The target is the DUF2188 domain-containing protein from Streptosporangiaceae, and the binder is a nanobody, a single-domain antibody.

Target sequence: MTATATERSTTDGLRQPWPDDRYEVRCDRESPFTGSRDRYHYAKNAVESAKALERAGLARRVMVVRLEDETVIYDRVGDVNLPPESW
Starting nanobody: QVQLVESGGGLVQAGGSLRLSCAASGSTFSFNFMGWYRQAPGKQREVVATSFIGGLRFYADSVKGRFTISRDNDKNTVDLQMNNLKPEDTADYYCRALLLIGDDDFDDYWGQGTQVTVSS

Computed backbone of the complex, before any changes:
């Protein structure tokens, strides 16, 4: 019997906690907006969210920071766009 | 073939509530962004509430505490619950969705809009 439906395997099927956050999307928005921070385990999700924030016009500058060493992996204003192998 | 269709607009008294809904065709998409914008006559279109993949939500300061955005992935819809409505909330409300299709390329979809009028 195929186990494809077990991709629905929720965290209930895992005895370990949800993976620790490793990346942070840092968004400075124009006044009157406050900046936001959102954390992700996977760099891909963080970088895609940063790009969507920029495209939606919600932030003048969005950075993605790797929390382990504070490396900026994405910052279009700062001309940083590290390749996926460097994430 | 993605189309966004808004519904739920209408006339309501100040202090009242409305729930807007935006349905997206092509039910297999996980949009990077879905959100609500509004435009009052003679004013620029402004963001109202947004929902990003990964859970980030954004609200304009003028609607915080009164409006709530929610997404239903099973129905491929995004809703805006608007409570304690004020005359200044009167506007055409538009749904927007973004789908990342390349490294920096997005498909950018807008609905046709639904009118909300709040009378005093």

Every structure and every change in binding described here was computed by a structure prediction model, and nothing was measured in the lab. Residues are numbered sequentially along each chain.

The first variant carried D104N and F106P, both in CDR3, the longest of the nanobody's three binding loops. Incorporating D104N + F106P was predicted to reduce affinity greatly, so the starting design remained the incumbent. In it, the binder's D104 formed a salt bridge with the target's K51 and R76, while F106 lay against K51, A52 and R55. The model gave no reliable pose for the variant. Asparagine has no charge to offer two basic residues and proline has no aromatic ring, so both changes probably cost something, but their shares can't be separated.

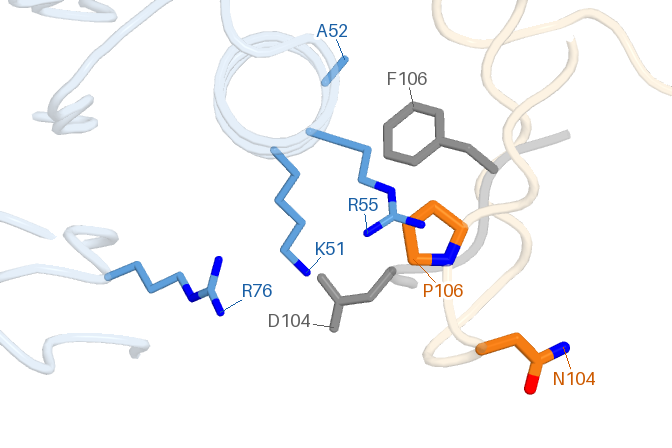
D104N and F106P near the target's K51, A52, R55 and R76, with the old side chains gray, the new ones orange and the target's residues blue. The close-ups each come from a single predicted structure, whose polar contacts are dashed; a bond that most other predictions lack is treated as absent in the text.

Next came F52Q in CDR2 and L98M in CDR3. With F52Q + L98M in place, the binder was predicted to underperform the incumbent, which was kept. F52 had rested on the target's A52, L53 and L58, and L98 on R55 and the small A56. The variant's pose was too uncertain to interpret. A likely reason for the loss is that glutamine put a polar amide where a greasy ring had met nonpolar residues. L98M was the gentler swap, though its effect was not isolated.

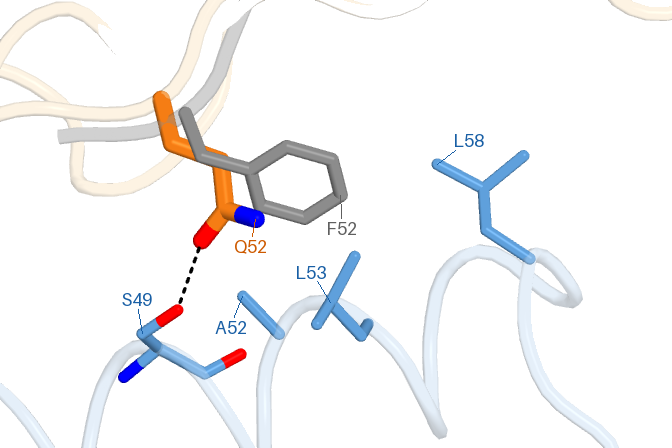
F52Q beside the target's S49, A52, L53 and L58.

The third variant paired N32K in CDR1 with T50V at the start of CDR2. The sequence containing N32K + T50V was predicted to bind the target more loosely, and it was set aside. On paper both mutations gained contacts: N32 had only grazed E48 and A52, whereas K32 formed a salt bridge with E48, and V50 kept T50's contact with L58 while adding F33. The binder also shifted in its modelled pose. The local contacts don't explain the loss.

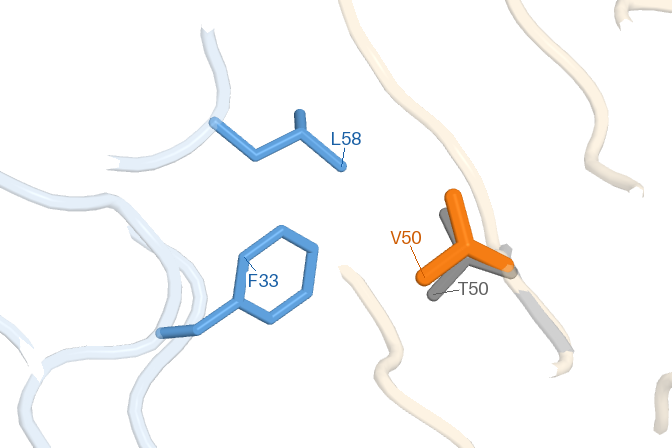
T50V near the target's F33 and L58, with the old binder laid onto the new pose.

F52Y and F58V, both in CDR2, followed. Incorporating F52Y + F58V was predicted to reduce affinity sharply, leaving the incumbent unchanged. F52 sat on A52, L53 and L58 of the target, and F58 on R29 and F33. No trustworthy pose came back. Tyrosine adds a hydroxyl to a ring in nonpolar surroundings, and valine is much smaller than phenylalanine; either could have hurt.

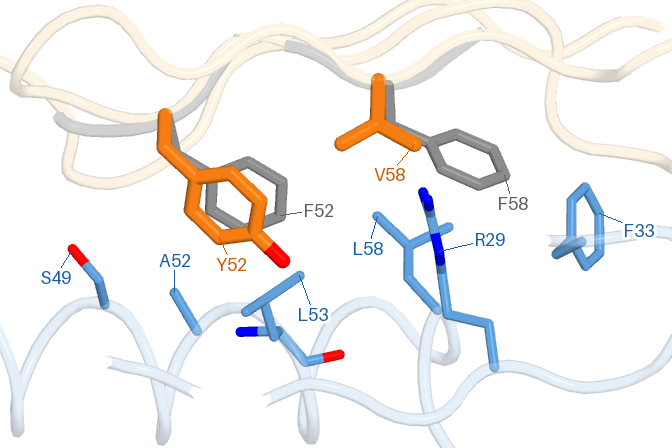
F52Y and F58V near the target's R29, F33, S49, A52, L53 and L58, with the variant laid onto the earlier design's pose.

S30I in CDR1 and L56M in CDR2 were then tried on the same starting design. With S30I + L56M in place, the binder was predicted to outperform the incumbent, and both mutations were carried forward. Residue 30 had no steady contact with the target before or after. L56 had touched D38 and L53; M56 kept those and added V25 and S49, while F58 gained L53 as the pose shifted. Methionine's longer, flexible, nonpolar chain may explain the wider reach, though S30I's contribution was not isolated.

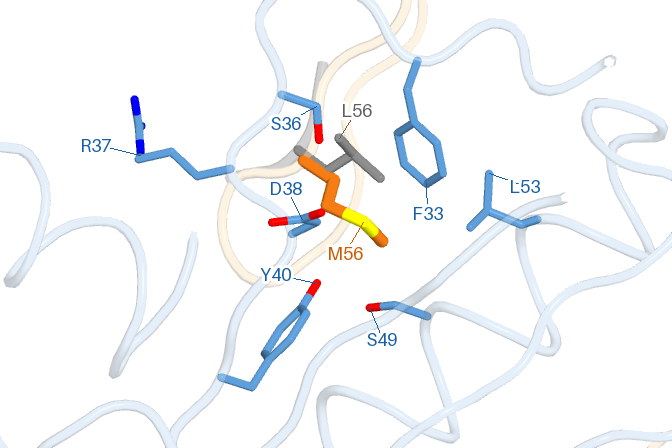
L56M near the target's F33, S36, R37, D38, Y40, S49 and L53.

On this new incumbent, T50R and L100S were introduced in CDR2 and CDR3. The sequence containing T50R + L100S was predicted to bind the target much more loosely and was dropped. T50 had lain against the target's L58, and L100 against E48. The variant had no dependable pose to compare. Arginine would bring bulk and charge next to a leucine, a plausible source of trouble, while serine would shorten the side chain facing E48.

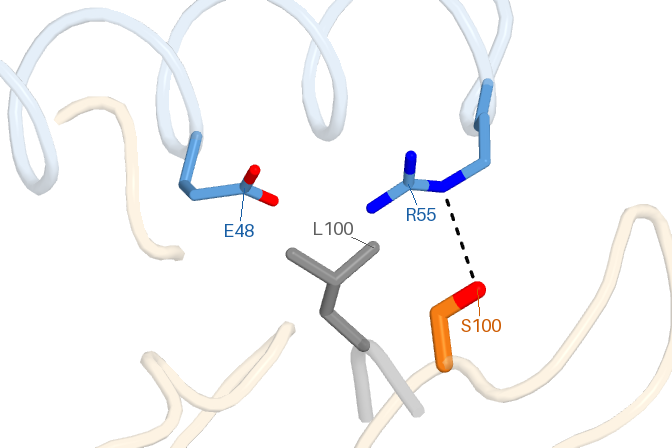
L100S near the target's E48 and R55.

The next variant combined M56Y in CDR2 with D108E near the end of CDR3. Incorporating M56Y + D108E was predicted to reduce affinity heavily, and the incumbent stayed. M56 had been in contact with V25, D38, S49 and L53, and D108 had formed a salt bridge with the target's R55. Glutamate keeps the negative charge but is longer, so the pairing might have been disturbed; without a confident pose, that remains a guess.

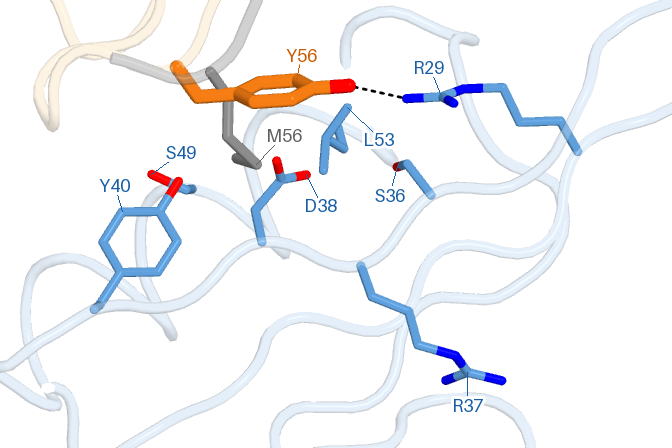
M56Y near the target's R29, S36, R37, D38, Y40, S49 and L53.

M56Y returned, this time with its CDR2 neighbor changed by R57Q. With M56Y + R57Q in place, the binder was predicted to underperform the incumbent, so neither mutation was kept. Here the pose could be read. Y56 formed a hydrogen bond to the target's R29 and also lay against R29 and D38, but contact with V25, S49 and L53 was gone, and F58 lost L53. Residue 57 made only glancing contact in either form. Trading a nonpolar patch for a polar one probably did not pay.

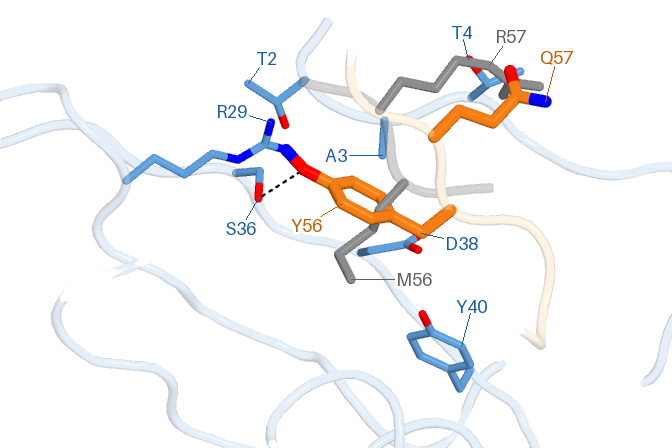
M56Y and R57Q near the target's T2, A3, T4, R29, S36, D38 and Y40.

F58W in CDR2 and L98N in CDR3 came next. The sequence containing F58W + L98N was predicted to bind the target far more loosely, and the incumbent held. F58 had been packed against F33 and L53, and L98 against R55 and A56. The model could not place the variant with confidence. Tryptophan is bulkier than phenylalanine, and asparagine swaps a nonpolar side chain for a polar one, so either may have contributed.

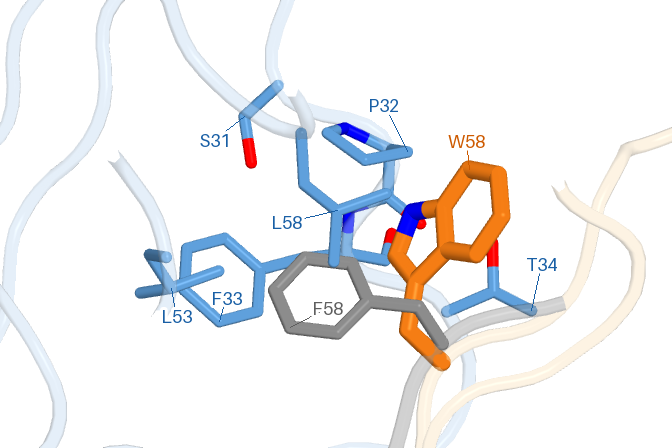
F58W near the target's S31, P32, F33, T34, L53 and L58, with the variant laid onto the earlier design's pose.

L98I and D103N, both in CDR3, made a subtler test. Incorporating L98I + D103N was predicted to reduce affinity, and the mutations were discarded. Yet the listed contacts survived: I98 still touched the target's R55 and A56, and residue 103 still made its hydrogen bond to K51 through its own backbone, which a side-chain change need not break. The contacts therefore don't account for the loss.

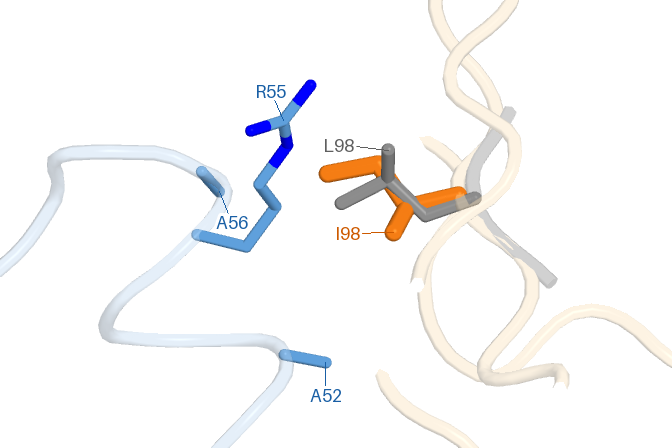
L98I near the target's A52, R55 and A56.

F58M and Y59M then changed two neighbors in CDR2. With F58M + Y59M in place, the binder was predicted to outperform the incumbent, and both were carried forward. M58 kept F58's contacts with F33 and L53. Residue 59, previously without steady contact, now formed a backbone-to-backbone hydrogen bond with the target's T34, and the binder's D61 gained a similar bond to P32 as the pose shifted. Flexible, nonpolar methionine evidently could stand in for the ring at 58, but the benefit belongs to the pair.

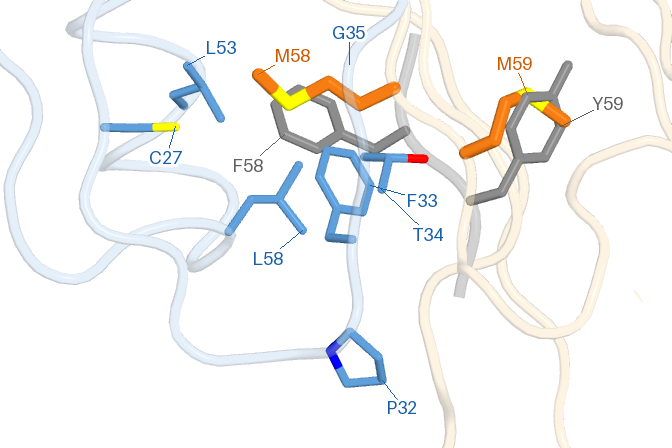
F58M and Y59M near the target's C27, P32, F33, T34, G35, L53 and L58.

G54S and M58R, also in CDR2, were tested on that design. The sequence containing G54S + M58R was predicted to bind the target much more loosely and was rejected. S54 gained a hydrogen bond to Y40, and the side chain of R58 gained one to the backbone of T34. Against this, R58 lost L53, F52 lost S49, and I53 lost its backbone hydrogen bonds to Y40 and S49. The new polar contacts probably did not repay the disruption along CDR2.

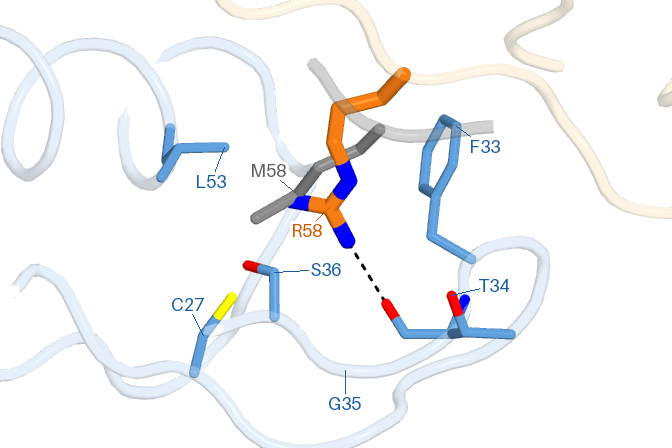
M58R near the target's C27, F33, T34, G35, S36 and L53.

The next pair, L98E and F106N, fell in CDR3. Incorporating L98E + F106N was predicted to reduce affinity greatly, so the incumbent stood. L98 had been lying against A52, R55 and A56, and F106 against K51, A52 and R55. No reliable pose emerged. Although glutamate might have been expected to suit R55, both mutations put polar groups where nonpolar side chains had met A52, a likely cost.

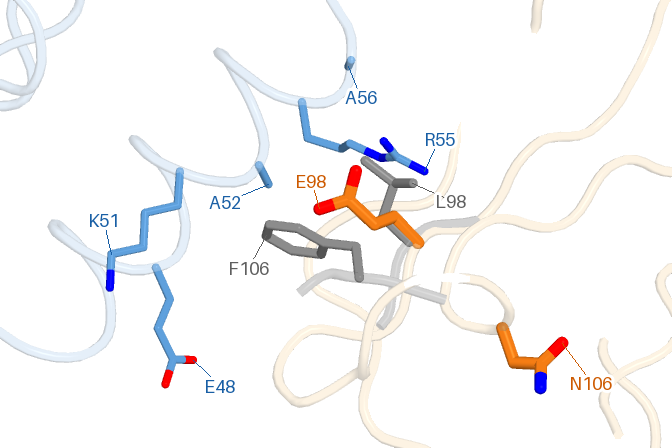
L98E and F106N near the target's E48, K51, A52, R55 and A56, with the variant laid onto the earlier design's pose.

F29D and N32S, both in CDR1, were tried next. With F29D + N32S in place, the binder was predicted to outperform the incumbent, and it took over that role. Residue 29 had no steady target contact in either form. N32 had formed a hydrogen bond to E48; S32 kept it and sat closer against that residue. I53 also gained contact with E48, and F106 a backbone hydrogen bond to R55, while T50 lost L58 and D61 lost P32. Serine's small hydroxyl seems to suit E48, but F29D's share is unknown.

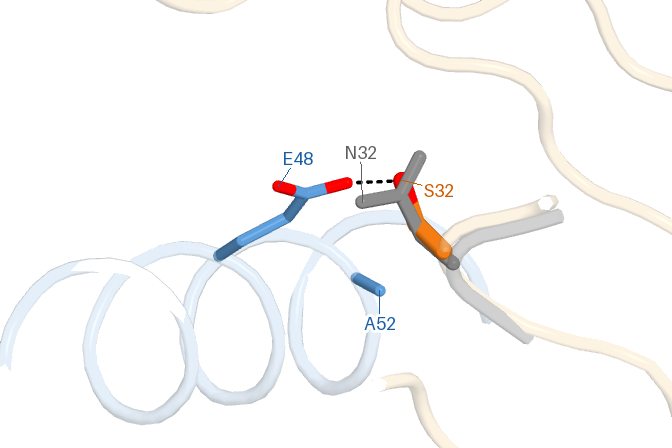
N32S near the target's E48 and A52.

S32K in CDR1 and G54L in CDR2 followed. The sequence containing S32K + G54L was predicted to bind the target far more loosely and went no further. K32 formed a salt bridge with E48 but also lay close to K44, another positive charge. L54 packed against N45, while I53 lost its contact with E48 and its backbone hydrogen bonds to Y40 and S49. A larger side chain at 54 may have displaced its neighbor.

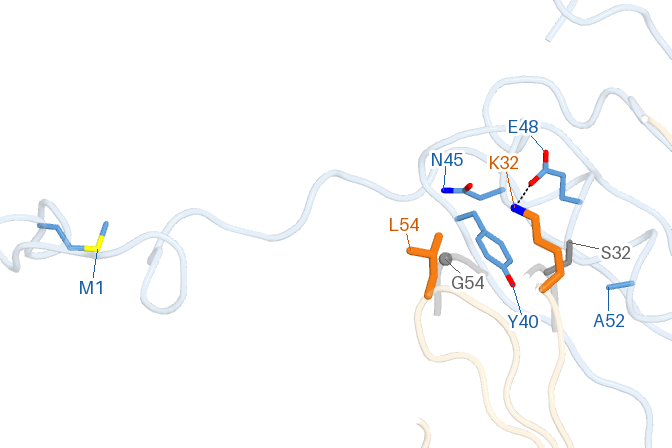
S32K and G54L near the target's M1, Y40, N45, E48 and A52.

F52L and M59T came next in CDR2. Incorporating F52L + M59T was predicted not to alter affinity appreciably, so the incumbent was retained. L52 kept F52's contacts with S49 and L53 but lost A52, and M56 lost V25. Residue 59 only brushed the target in both forms. Leucine is still nonpolar, which may be why it was tolerated, unless the two mutations offset each other.

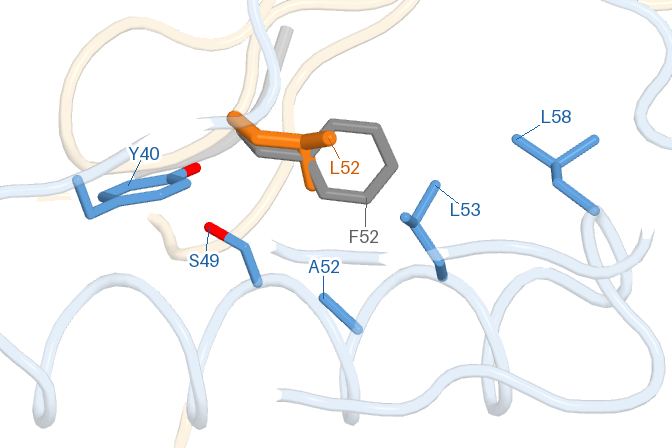
F52L near the target's Y40, S49, A52, L53 and L58.

G54L was then paired with M58Y. With G54L + M58Y in place, the binder was predicted to underperform the incumbent, and neither mutation was adopted. L54 packed against Y40 and N45, and Y58 formed hydrogen bonds to S36 and D38 while keeping F33. However, Y58 lost L53, M56 lost V25 and L53, and I53 lost its backbone bond to S49. The polar gains probably came at the expense of nonpolar contact.

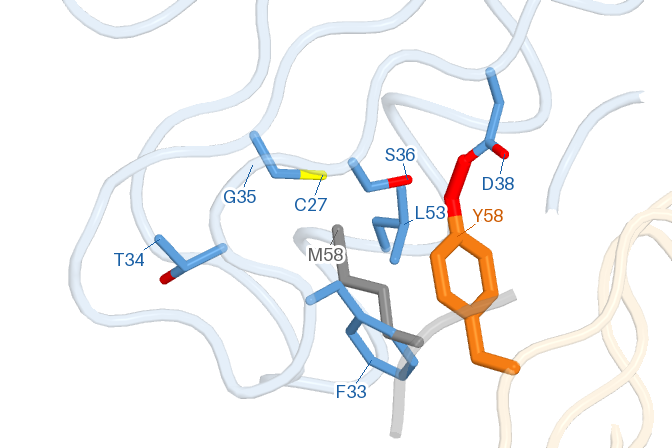
M58Y near the target's C27, F33, T34, G35, S36, D38 and L53.

R57H in CDR2 was combined with F106H in CDR3. The sequence containing R57H + F106H was predicted to bind the target more loosely, and the incumbent was left in place. H57 merely grazed S36 and R37. H106 kept R55 but lost K51 and A52, along with the backbone bond to R55, and the K51 contacts of D103 and D104 disappeared too. Histidine's smaller, more polar ring probably filled the space less well than phenylalanine.

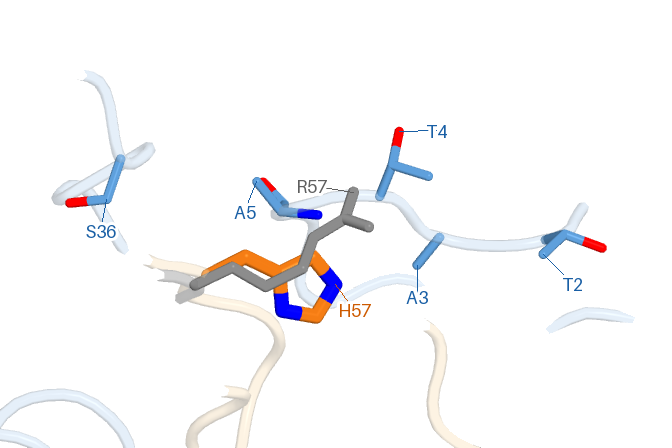
R57H near the target's T2, A3, T4, A5 and S36.

The best design overall was therefore the one carrying S30I, L56M, F58M, Y59M, F29D and N32S, predicted to bind far more tightly than the starting nanobody, with moderate confidence in its interface.

Best design: QVQLVESGGGLVQAGGSLRLSCAASGSTDIFSFMGWYRQAPGKQREVVATSFIGGMRMMADSVKGRFTISRDNDKNTVDLQMNNLKPEDTADYYCRALLLIGDDDFDDYWGQGTQVTVSS

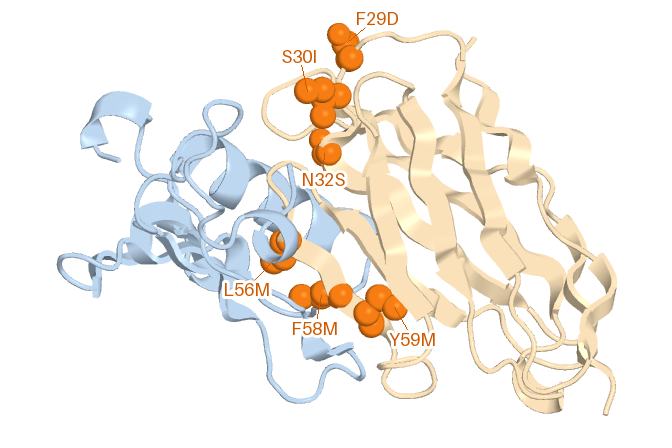
The whole complex, with the target pale blue, the binder pale orange and the side chains that differ from the start shown as orange spheres.

Taken together, the predictions favor a binder that lays nonpolar side chains across the target's F33, A52, L53 and A56, with charge and hydrogen bonding at the edges. In CDR2, position 52 favors a nonpolar side chain: phenylalanine served well and leucine was tolerated, while the variants with glutamine or tyrosine lost out. Positions 56 and 58 favor methionine, and polar, charged or bulkier replacements there are best avoided. Glycine looks safest at 54, since every variant that enlarged it did worse, though always alongside another mutation.

In CDR3, leucine is favored at 98, where even close relatives came in weaker company, and phenylalanine at 106, against K51, A52 and R55. Acidic residues at 104 and 108 match the basic K51 and R55, and the predictions give no reason to alter either. In CDR1, a small hydroxyl at 32 appears to suit E48 better than lysine, despite lysine's opposite charge. Most of these lessons come from paired mutations, so they are best treated as leads to test one at a time.